The starting design is a nanobody directed against a phage tail protein.

Target: MKTHAEQLEDVRRAIYEIEVNGIETEIEVNGNRRRVKRSDLKTLYAREAHLLRAVERESRQGLTYIIPI

Starting nanobody: QVQLQESGGGLVQAGGSLRLSCAASGGTLSDYNMAWFRQAPGKAREFAAGIEAFDGGTDYEDSVKGRFTISRDNAKNTMYLQMNSLKPEDTAVYYCAAKDWLDPYGGGSSSGYSYWGKGTQVTVSS

A model of the two together, with the target as the first chain:
Amino acid sequence: MKTHAEQLEDVRRAIYEIEVNGIETEIEVNGNRRRVKRSDLKTLYAREAHLLRAVERESRQGLTYIIPI
Amino acid sequence: QVQLQESGGGLVQAGGSLRLSCAASGGTLSDYNMAWFRQAPGKAREFAAGIEAFDGGTDYEDSVKGRFTISRDNAKNTMYLQMNSLKPEDTAVYYCAAKDWLDPYGGGSSSGYSYWGKGTQVTVSS
């Protein structure tokens, strides 16, 4: 099972290939490989934002707060 | 593959309330666009309420606005439909449905939804 960080990297790679290389590519969507293209970019941006929030939340959960006395 | 199971249906008097639940397994509910559909006897299945993947934008069929509230609890992997001020015309089998986040949320068309529960009966008496 991919972590949120791994899923984020996959979505960012797909966005890059569409925006920069102008090509269709594939990503996994809920366990199935799906072709994605320029018309999917709005949805891919929404997925990226969702995954970024998940990654940030997970990083905060790992923080230890030490208060000087 | 995500699997959906509805619960919470039953018989209620007009003006009453019910809360339907749709428990999801085999997938993370927030990774799907989800909806409640309903089907009255002899009628086509129609959209009642929907909730988008991720940030959960909601949409309602006009006849239920202000009376029904769709929600999602990601920790429990469950979608809900709170139904208040129930009317006899709300009598139907209620289905929860889902489609993958990549497929655009299109509102009311049942043909776009790939995953369906078995339905739960809601009966509103006069």
């Amino acid at each position: 099972m991919k972590t949120h960080a791994e899923q984020l990297e996959d979505v960012r790679r797909a966005i890059y290939e569409i925006e920069v290389n102008g090509i269709e590519t594939e990503i996994e969507v809920n366990g199935n490989r799906r072709r994605v293209k320029r018309s999917d970019l709005k949805t891919l941006y929404a997925r990226e934002a969702h995954l970024l929030r998940a990654v940030e939340r997970e990083s905060r959960q790992g923080l230890t707060y030490i208060i000087p006395i | 593959q995500v699997q959906l199971q509805e619960s919470g249906g039953g018989l209620v008097q007009a003006g009453g309330s019910l809360r339907l639940s749709c428990a999801a397994s085999g997938g993370t509910l927030s990774d799907y666009n989800m909806a409640w559909f309903r089907q009255a006897p002899g009628k086509a299945r129609e959209f009642a309420a929907g909730i988008e993947a991720f940030d959960g934008g909601t949409d309602y069929e006009d006849s239920v606005k202000g009376r029904f509230t769709i929600s999602r609890d990601n920790a429990k992997n469950t979608m809900y439909l709170q139904m208040n001020s129930l009317k006899p015309e709300d009598t139907a089998v209620y289905y929860c449905a889902a489609k993958d986040w990549l497929d655009p949320y299109g509102g009311g068309s049942s043909s776009g939804y790939s995953y369906w529960g078995k339905g739960t009966q809601v009966t509103v008496s006069s």

Residues are numbered sequentially along each chain, not by an antibody scheme. All structures and binding outcomes here are computed predictions, not measurements.

The nanobody sits across helices and strands of the target. In CDR3, Trp101 and Leu102 lie against a patch around target Val29, flanked by Asp100 and Asp103, which both pair with target Arg34. In CDR1, Tyr32 rests on target Asn30, and Asp31 pairs with target Arg47. In CDR2, Phe54 and Asp55 meet the helix running through target Ala46 to Arg53. Each step mutates the baseline, the best nanobody so far.

## Step 1: CDR3

Is the variant with Trp101 to Phe and Ser109 to Trp predicted to bind more poorly than the baseline? Yes, far more poorly. No reliable pose emerges. Trp101 had covered target Val29, Thr43, Leu44 and Arg47, while Ser109 had no stable contact. A smaller ring may underfill that patch, though the added bulk at 109 could also matter.

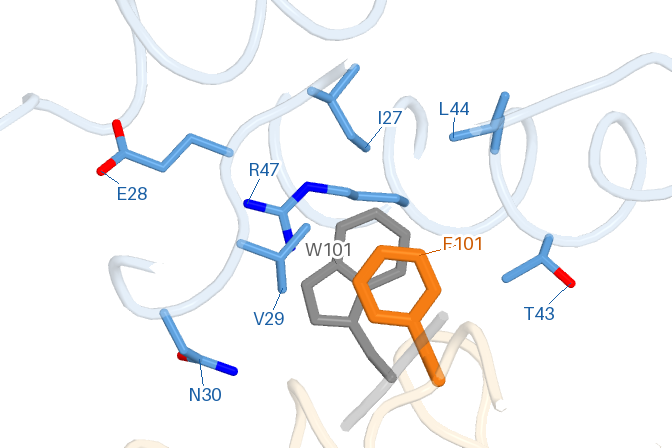
Trp101 to Phe near target Val29, Thr43, Leu44 and Arg47, with the old side chain gray, the new one orange and target residues blue. Throughout, dashed lines are the polar contacts of just the one model drawn; the description keeps to bonds found in a majority of the models.

## Step 2: All three CDRs

Do Ser30 to Gly, Asp55 to Asn and Tyr115 to Gln together make a better or worse predicted binder? A worse one. Neutral Asn55 loses the salt bridge to target Arg53, and positions 30 and 115 lose light contacts with target His50 and Asn32. The missing charge is a plausible cause, but it is not isolated.

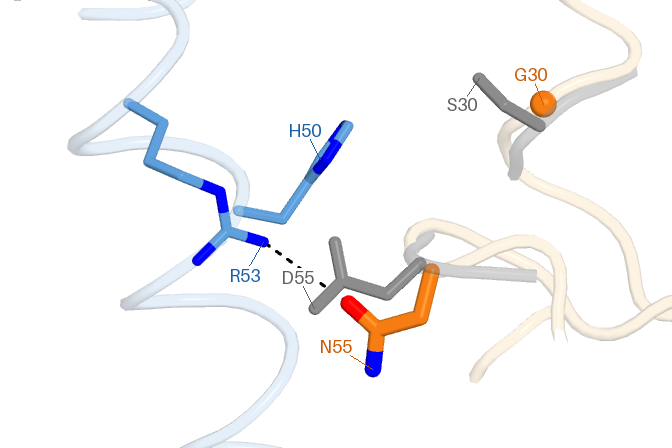
Asp55 to Asn and Ser30 to Gly, with target His50 and Arg53.

## Step 3: CDR2

How does Phe54 to Leu affect predicted binding? Negatively. Leucine still lies against target Ala46 and Arg47 but no longer against His50. Hydrogen bonds involving backbone form with target His50 and Arg53, apparently without making up for the ring here.

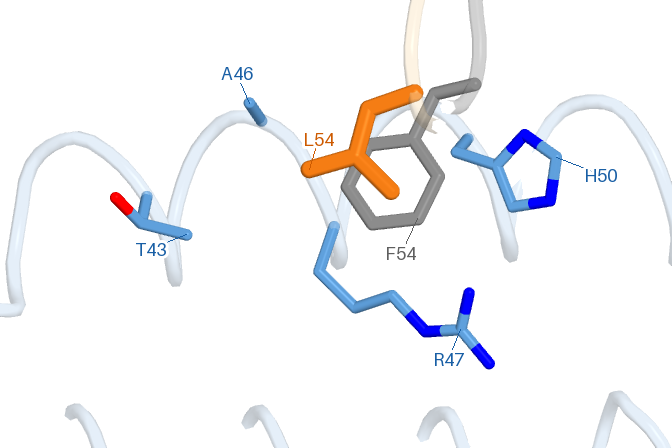
Phe54 to Leu beside target Ala46, Arg47 and His50.

## Step 4: CDR1 and CDR3

With Ser30 to Glu and Gly112 to Ser, is predicted binding stronger or weaker? Stronger, and both mutations join the baseline. Where serine only grazed target His50, the longer glutamate rests against it, and the nanobody's Asp31 gains a hydrogen bond to that histidine. Position 112 stays out of contact, so Glu30 is the likelier contributor, though it is not tested alone.

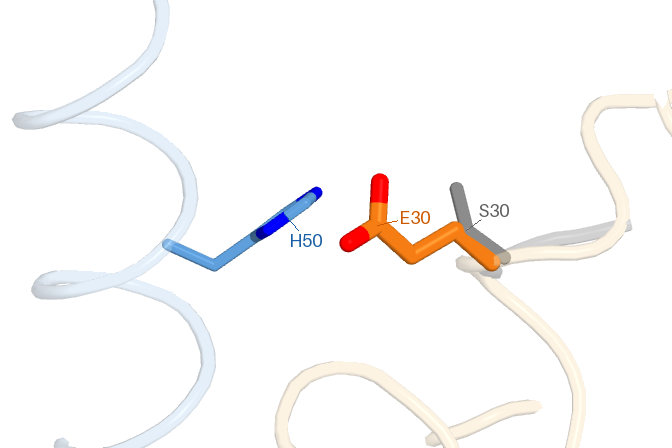
Ser30 to Glu beside target His50.

## Step 5: CDR2 and CDR3

Do Phe54 to Leu and Tyr105 to Asp give a poorer predicted binder? Yes. Leu54 again trades packing on target His50 for backbone hydrogen bonds, and Glu30 replaces Asp31 as that histidine's hydrogen-bond partner. Neither residue at 105 holds a target contact, so the result may simply repeat step 3.

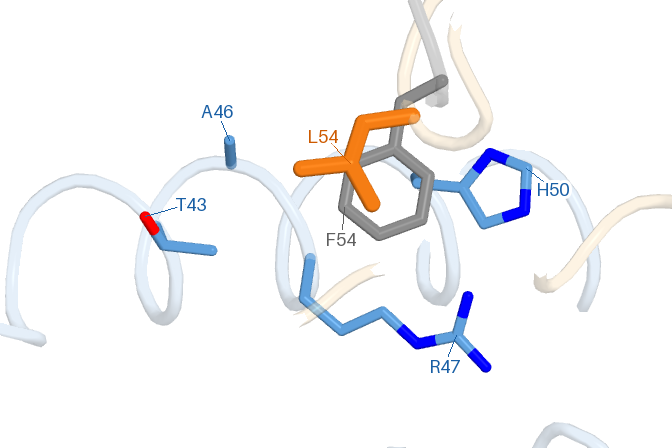
Phe54 to Leu with target Thr43, Ala46, Arg47 and His50.

## Step 6: CDR2 and CDR3

Would you expect Phe54 to Leu, Tyr105 to Asp and Ser114 to Asp to make a better or worse binder? Much worse, by prediction. Leu54 keeps the packing on target Ala46, Arg47 and His50, but Asp31 loses its hydrogen bond to that histidine. Positions 105 and 114 remain off the interface, and the contacts do not explain so large a drop.

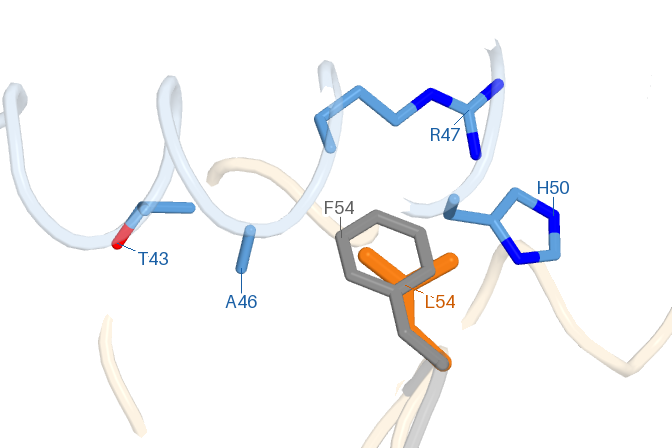
Phe54 to Leu near target Ala46, Arg47 and His50.

## Step 7: CDR2 and CDR3

How is predicted binding affected by Glu52 to Asp, Phe54 to Leu and Pro104 to Ser? Positively, and all three are carried forward. Leu54 rests on target Ala46 and Arg47, with a backbone hydrogen bond to Arg53. Glu30 takes over the bond to target His50 from Asp31, and Leu102 leaves target Asp40. Since leucine alone lost ground, Asp52 or Ser104 may help by reshaping a loop, as neither steadily touches the target.

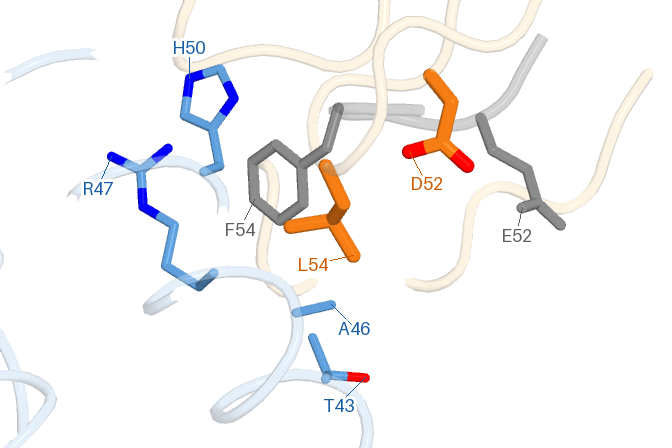
Phe54 to Leu and Glu52 to Asp, with target Ala46, Arg47 and His50.

## Step 8: CDR1

Is the Tyr32 to Leu variant predicted to bind more strongly or more weakly? Far more weakly. Leucine scarcely reaches target Asn30, and Asp31 loses its backbone hydrogen bond there, although Thr28 gains one and Glu30 bonds to target His4. The flat ring probably supports the asparagine better than a branched chain can.

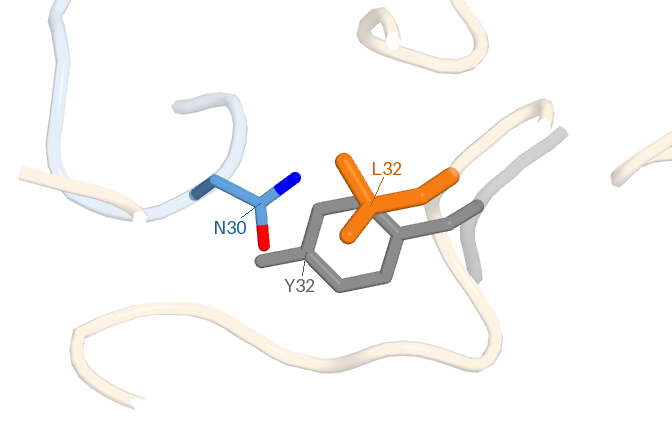
Tyr32 to Leu beside target Asn30.

## Step 9: CDR1 and CDR3

Is a variant with Thr28 to Pro and Trp101 to Glu a poorer predicted binder? Yes, by a wide margin. The complex has no dependable pose. Thr28 only brushed target Met1 and His4, whereas Trp101 covered the patch around target Val29 and Leu44. Burying a charge there is probably costly, though proline may also distort CDR1.

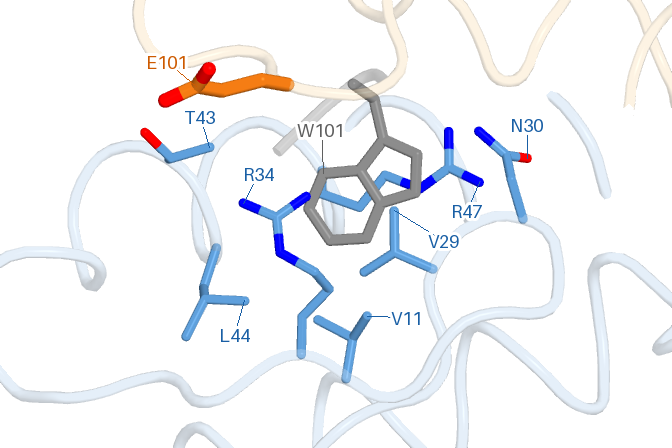
Trp101 to Glu, overlaid on the baseline pose, with target Val29, Thr43, Leu44 and Arg47.

## Step 10: CDR2 and CDR3

Do Leu54 to Ile, Leu102 to Val and Asp103 to Glu make the predicted binder better or worse? Far worse. Ile54 loses the backbone bond to target Arg53, and the shorter Val102 no longer reaches target Val36. Glu103 keeps the salt bridge to target Arg34, and Trp101 gains target Val11. Either lost contact could contribute.

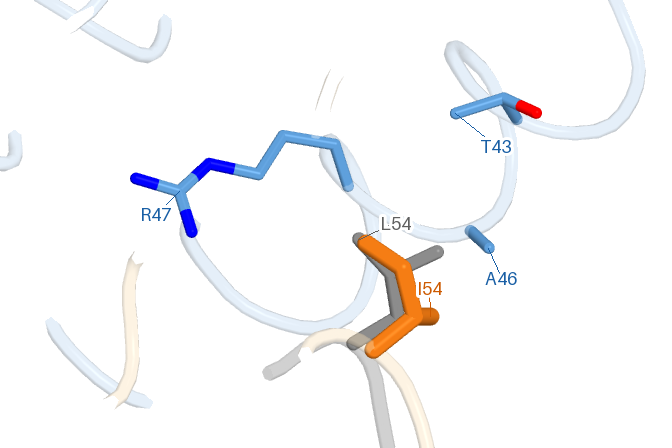
Leu54 to Ile with target Thr43, Ala46 and Arg47.

## Step 11: CDR1

What does Gly27 to Met do to predicted binding? It weakens it greatly. Both residues merely graze target Met1, so contacts offer no explanation. The loop may need a backbone shape that glycine adopts most easily.

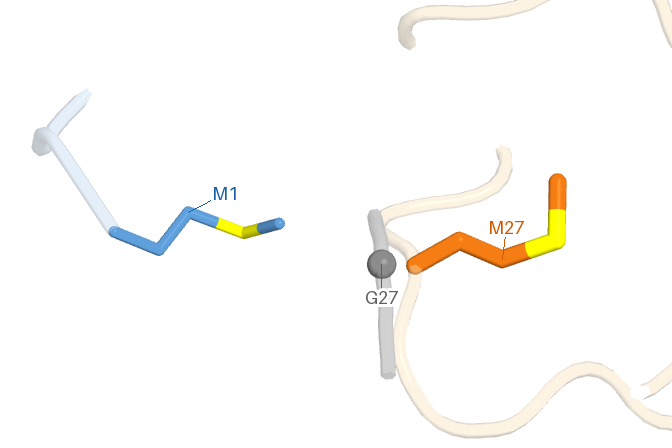
Gly27 to Met beside target Met1.

## Step 12: CDR1 and CDR3

Do Gly26 to Ser, Asp100 to Ser and Leu102 to Gln give stronger or weaker predicted binding? Much weaker. No convincing pose remains. Gly26 only skimmed target Met1, but Asp100 had bonded to target Asn30 and Arg34, and Leu102 had covered target Val29 and Val36. Removing a charge and making a hydrophobic contact polar could each hurt.

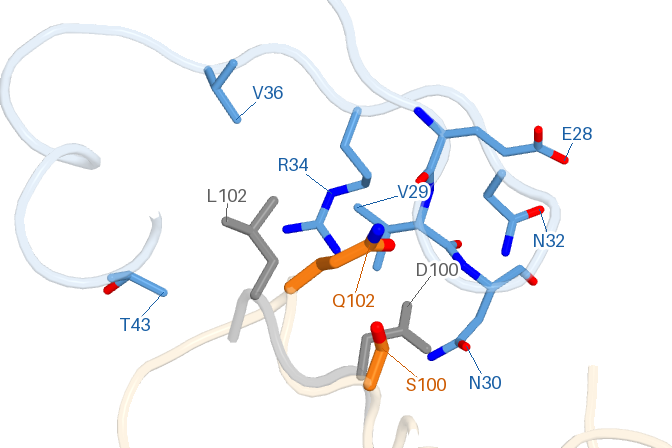
Leu102 to Gln and Asp100 to Ser, overlaid on the baseline pose, with target Val29, Asn30, Arg34 and Val36.

## Step 13: CDR2 and CDR3

Is the variant with Leu54 to Thr, Leu102 to Ala and Asp103 to Glu expected to bind more poorly? Yes, far more poorly. Thr54 leaves target Arg47, and its backbone bond shifts from target Arg53 to His50. Ala102 falls short of target Val36, and both salt bridges to target Arg34 disappear. These losses likely add up, despite Trp101 reaching target Val11.

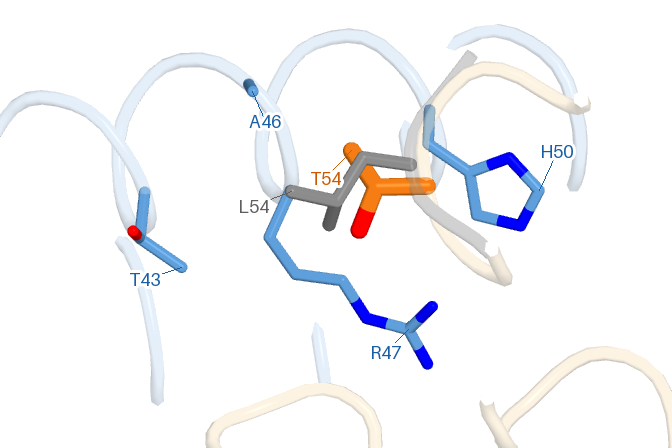
Leu54 to Thr with target Ala46, Arg47 and His50.

## Step 14: CDR1

Does Tyr32 to Thr make a better or worse predicted binder? A much worse one. Threonine hardly meets target Asn30, and Glu30 leaves target His50 for His4, while Gln1 bonds to target Asn32. Together with step 8, this suggests that the ring helps hold CDR1 in place.

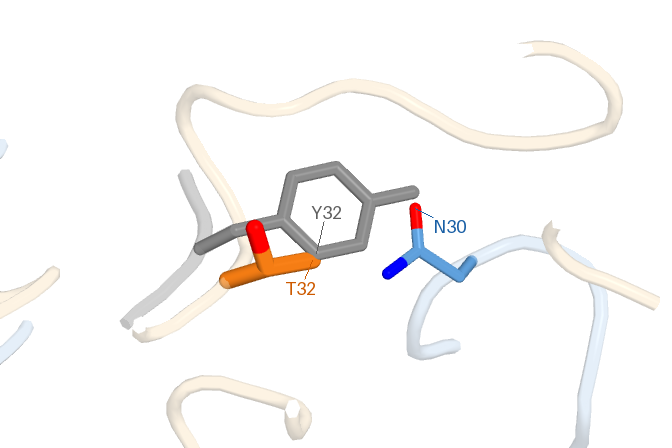
Tyr32 to Thr beside target Asn30.

## Step 15: CDR3

How does Tyr105 to Asp alone affect predicted binding? Hardly at all, so the baseline stays. Neither side chain has a lasting target contact, although Leu102 regains target Asp40. This supports the idea that Leu54 drove the loss in step 5.

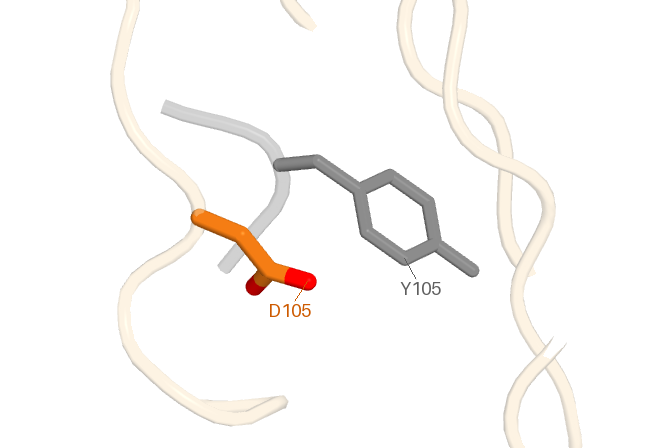
Tyr105 to Asp, with no target residue close enough to draw.

## Step 16: CDR2

Is the Leu54 to Asn variant a stronger or weaker predicted binder? Stronger, and it becomes the baseline. Asparagine keeps the contacts with target Ala46, Arg47 and Arg53, and Trp101 gains target Val11. That gain also appeared in steps 10 and 13, so contacts alone do not explain the result. A small amide may suit this fairly polar helix face.

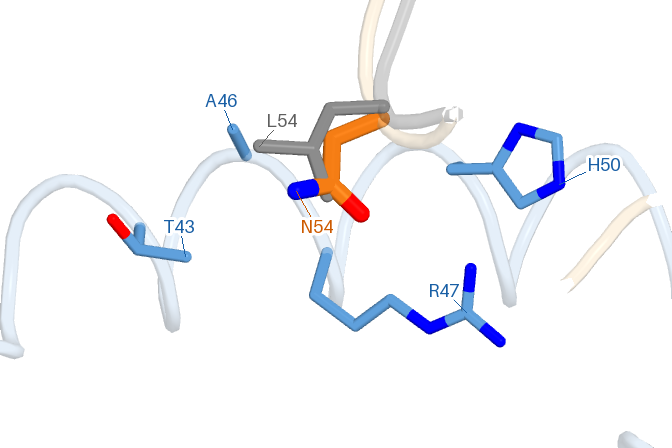
Leu54 to Asn with target Ala46, Arg47 and His50.

## Step 17: CDR1 and CDR3

Do Glu30 to Val and Leu102 to Tyr give a poorer predicted binder? Yes, a far poorer one. The pose becomes unreliable. In this baseline, Glu30 bonds to target His50 and Arg57, albeit near the like-charged Glu58, and valine can make neither bond. Tyrosine may also crowd leucine's place among target Val29, Arg34, Val36 and Asp40.

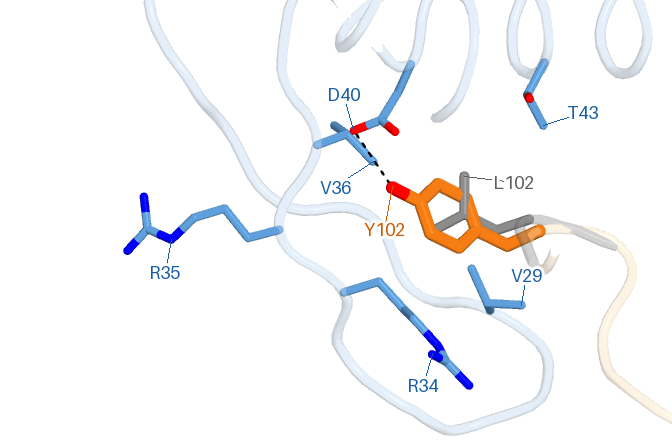
Leu102 to Tyr with target Val29, Arg34, Val36 and Asp40.

## Step 18: CDR1 and CDR3

Do Gly26 to Asn, Tyr32 to Leu and Tyr115 to Gly make the predicted binder better or worse? Worse. Leu32 again barely meets target Asn30, Gly115 loses a faint contact with target Asn32, and position 26 stays out of contact. Glu30 gives up target Arg57 while gaining bonds to target His4 and Arg47, amid other shifts. Given step 8, the missing ring at 32 is the likeliest cause.

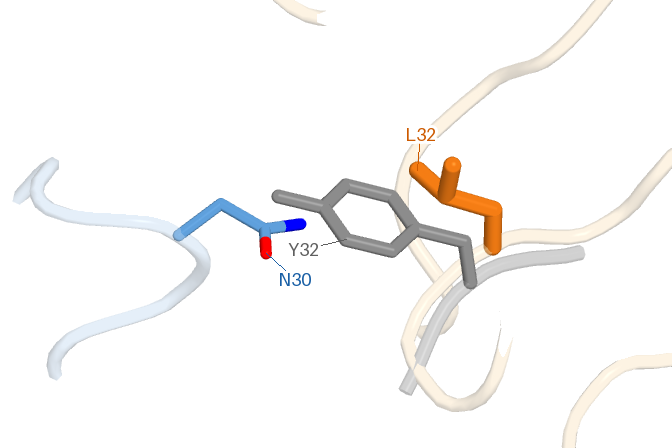
Tyr32 to Leu next to target Asn30.

## What the target wants

The best design comes from step 16. It carries Ser30 to Glu, Glu52 to Asp, Phe54 to Asn, Pro104 to Ser and Gly112 to Ser, and is predicted to bind far better than the start, with a confidently modelled interface.

Final nanobody: QVQLQESGGGLVQAGGSLRLSCAASGGTLEDYNMAWFRQAPGKAREFAAGIDANDGGTDYEDSVKGRFTISRDNAKNTMYLQMNSLKPEDTAVYYCAAKDWLDSYGGGSSSSYSYWGKGTQVTVSS

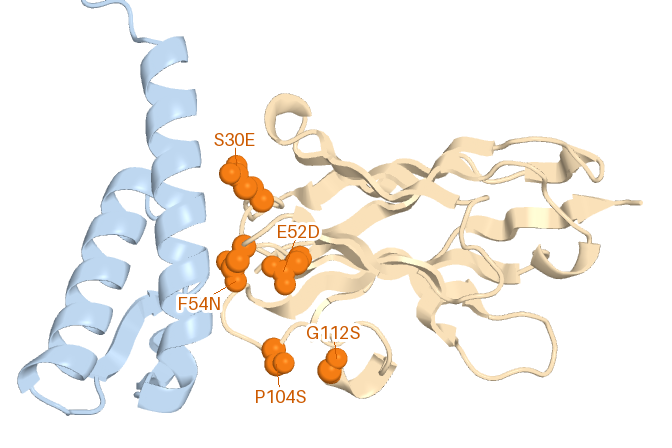
The final complex, with the target pale blue, the nanobody pale orange and side chains that differ from the start as orange spheres.

The predictions favor a hydrophobic CDR3 core with acidic neighbors. Trp101 covers target Val11, Ile27, Val29, Thr43, Leu44 and Arg47, Leu102 reaches target Val36, and Asp100 and Asp103 pair with target Arg34. Every variant altering these positions fares far worse, though each carries several mutations.

In CDR1, the predictions favor Tyr32 against target Asn30, glycine at 27, and acids at 30 and 31 facing target His50, Arg57 and Arg47. In CDR2, they favor Asn54 against target Ala46 and Arg47, in a design that also has Asp52 and Ser104. Position 105 tolerates aspartate as well as tyrosine.

The changes they argue against are losing the ring at 32, adding bulk at 27 and, less certainly, shrinking or charging position 101 or making 102 shorter, bulkier or polar.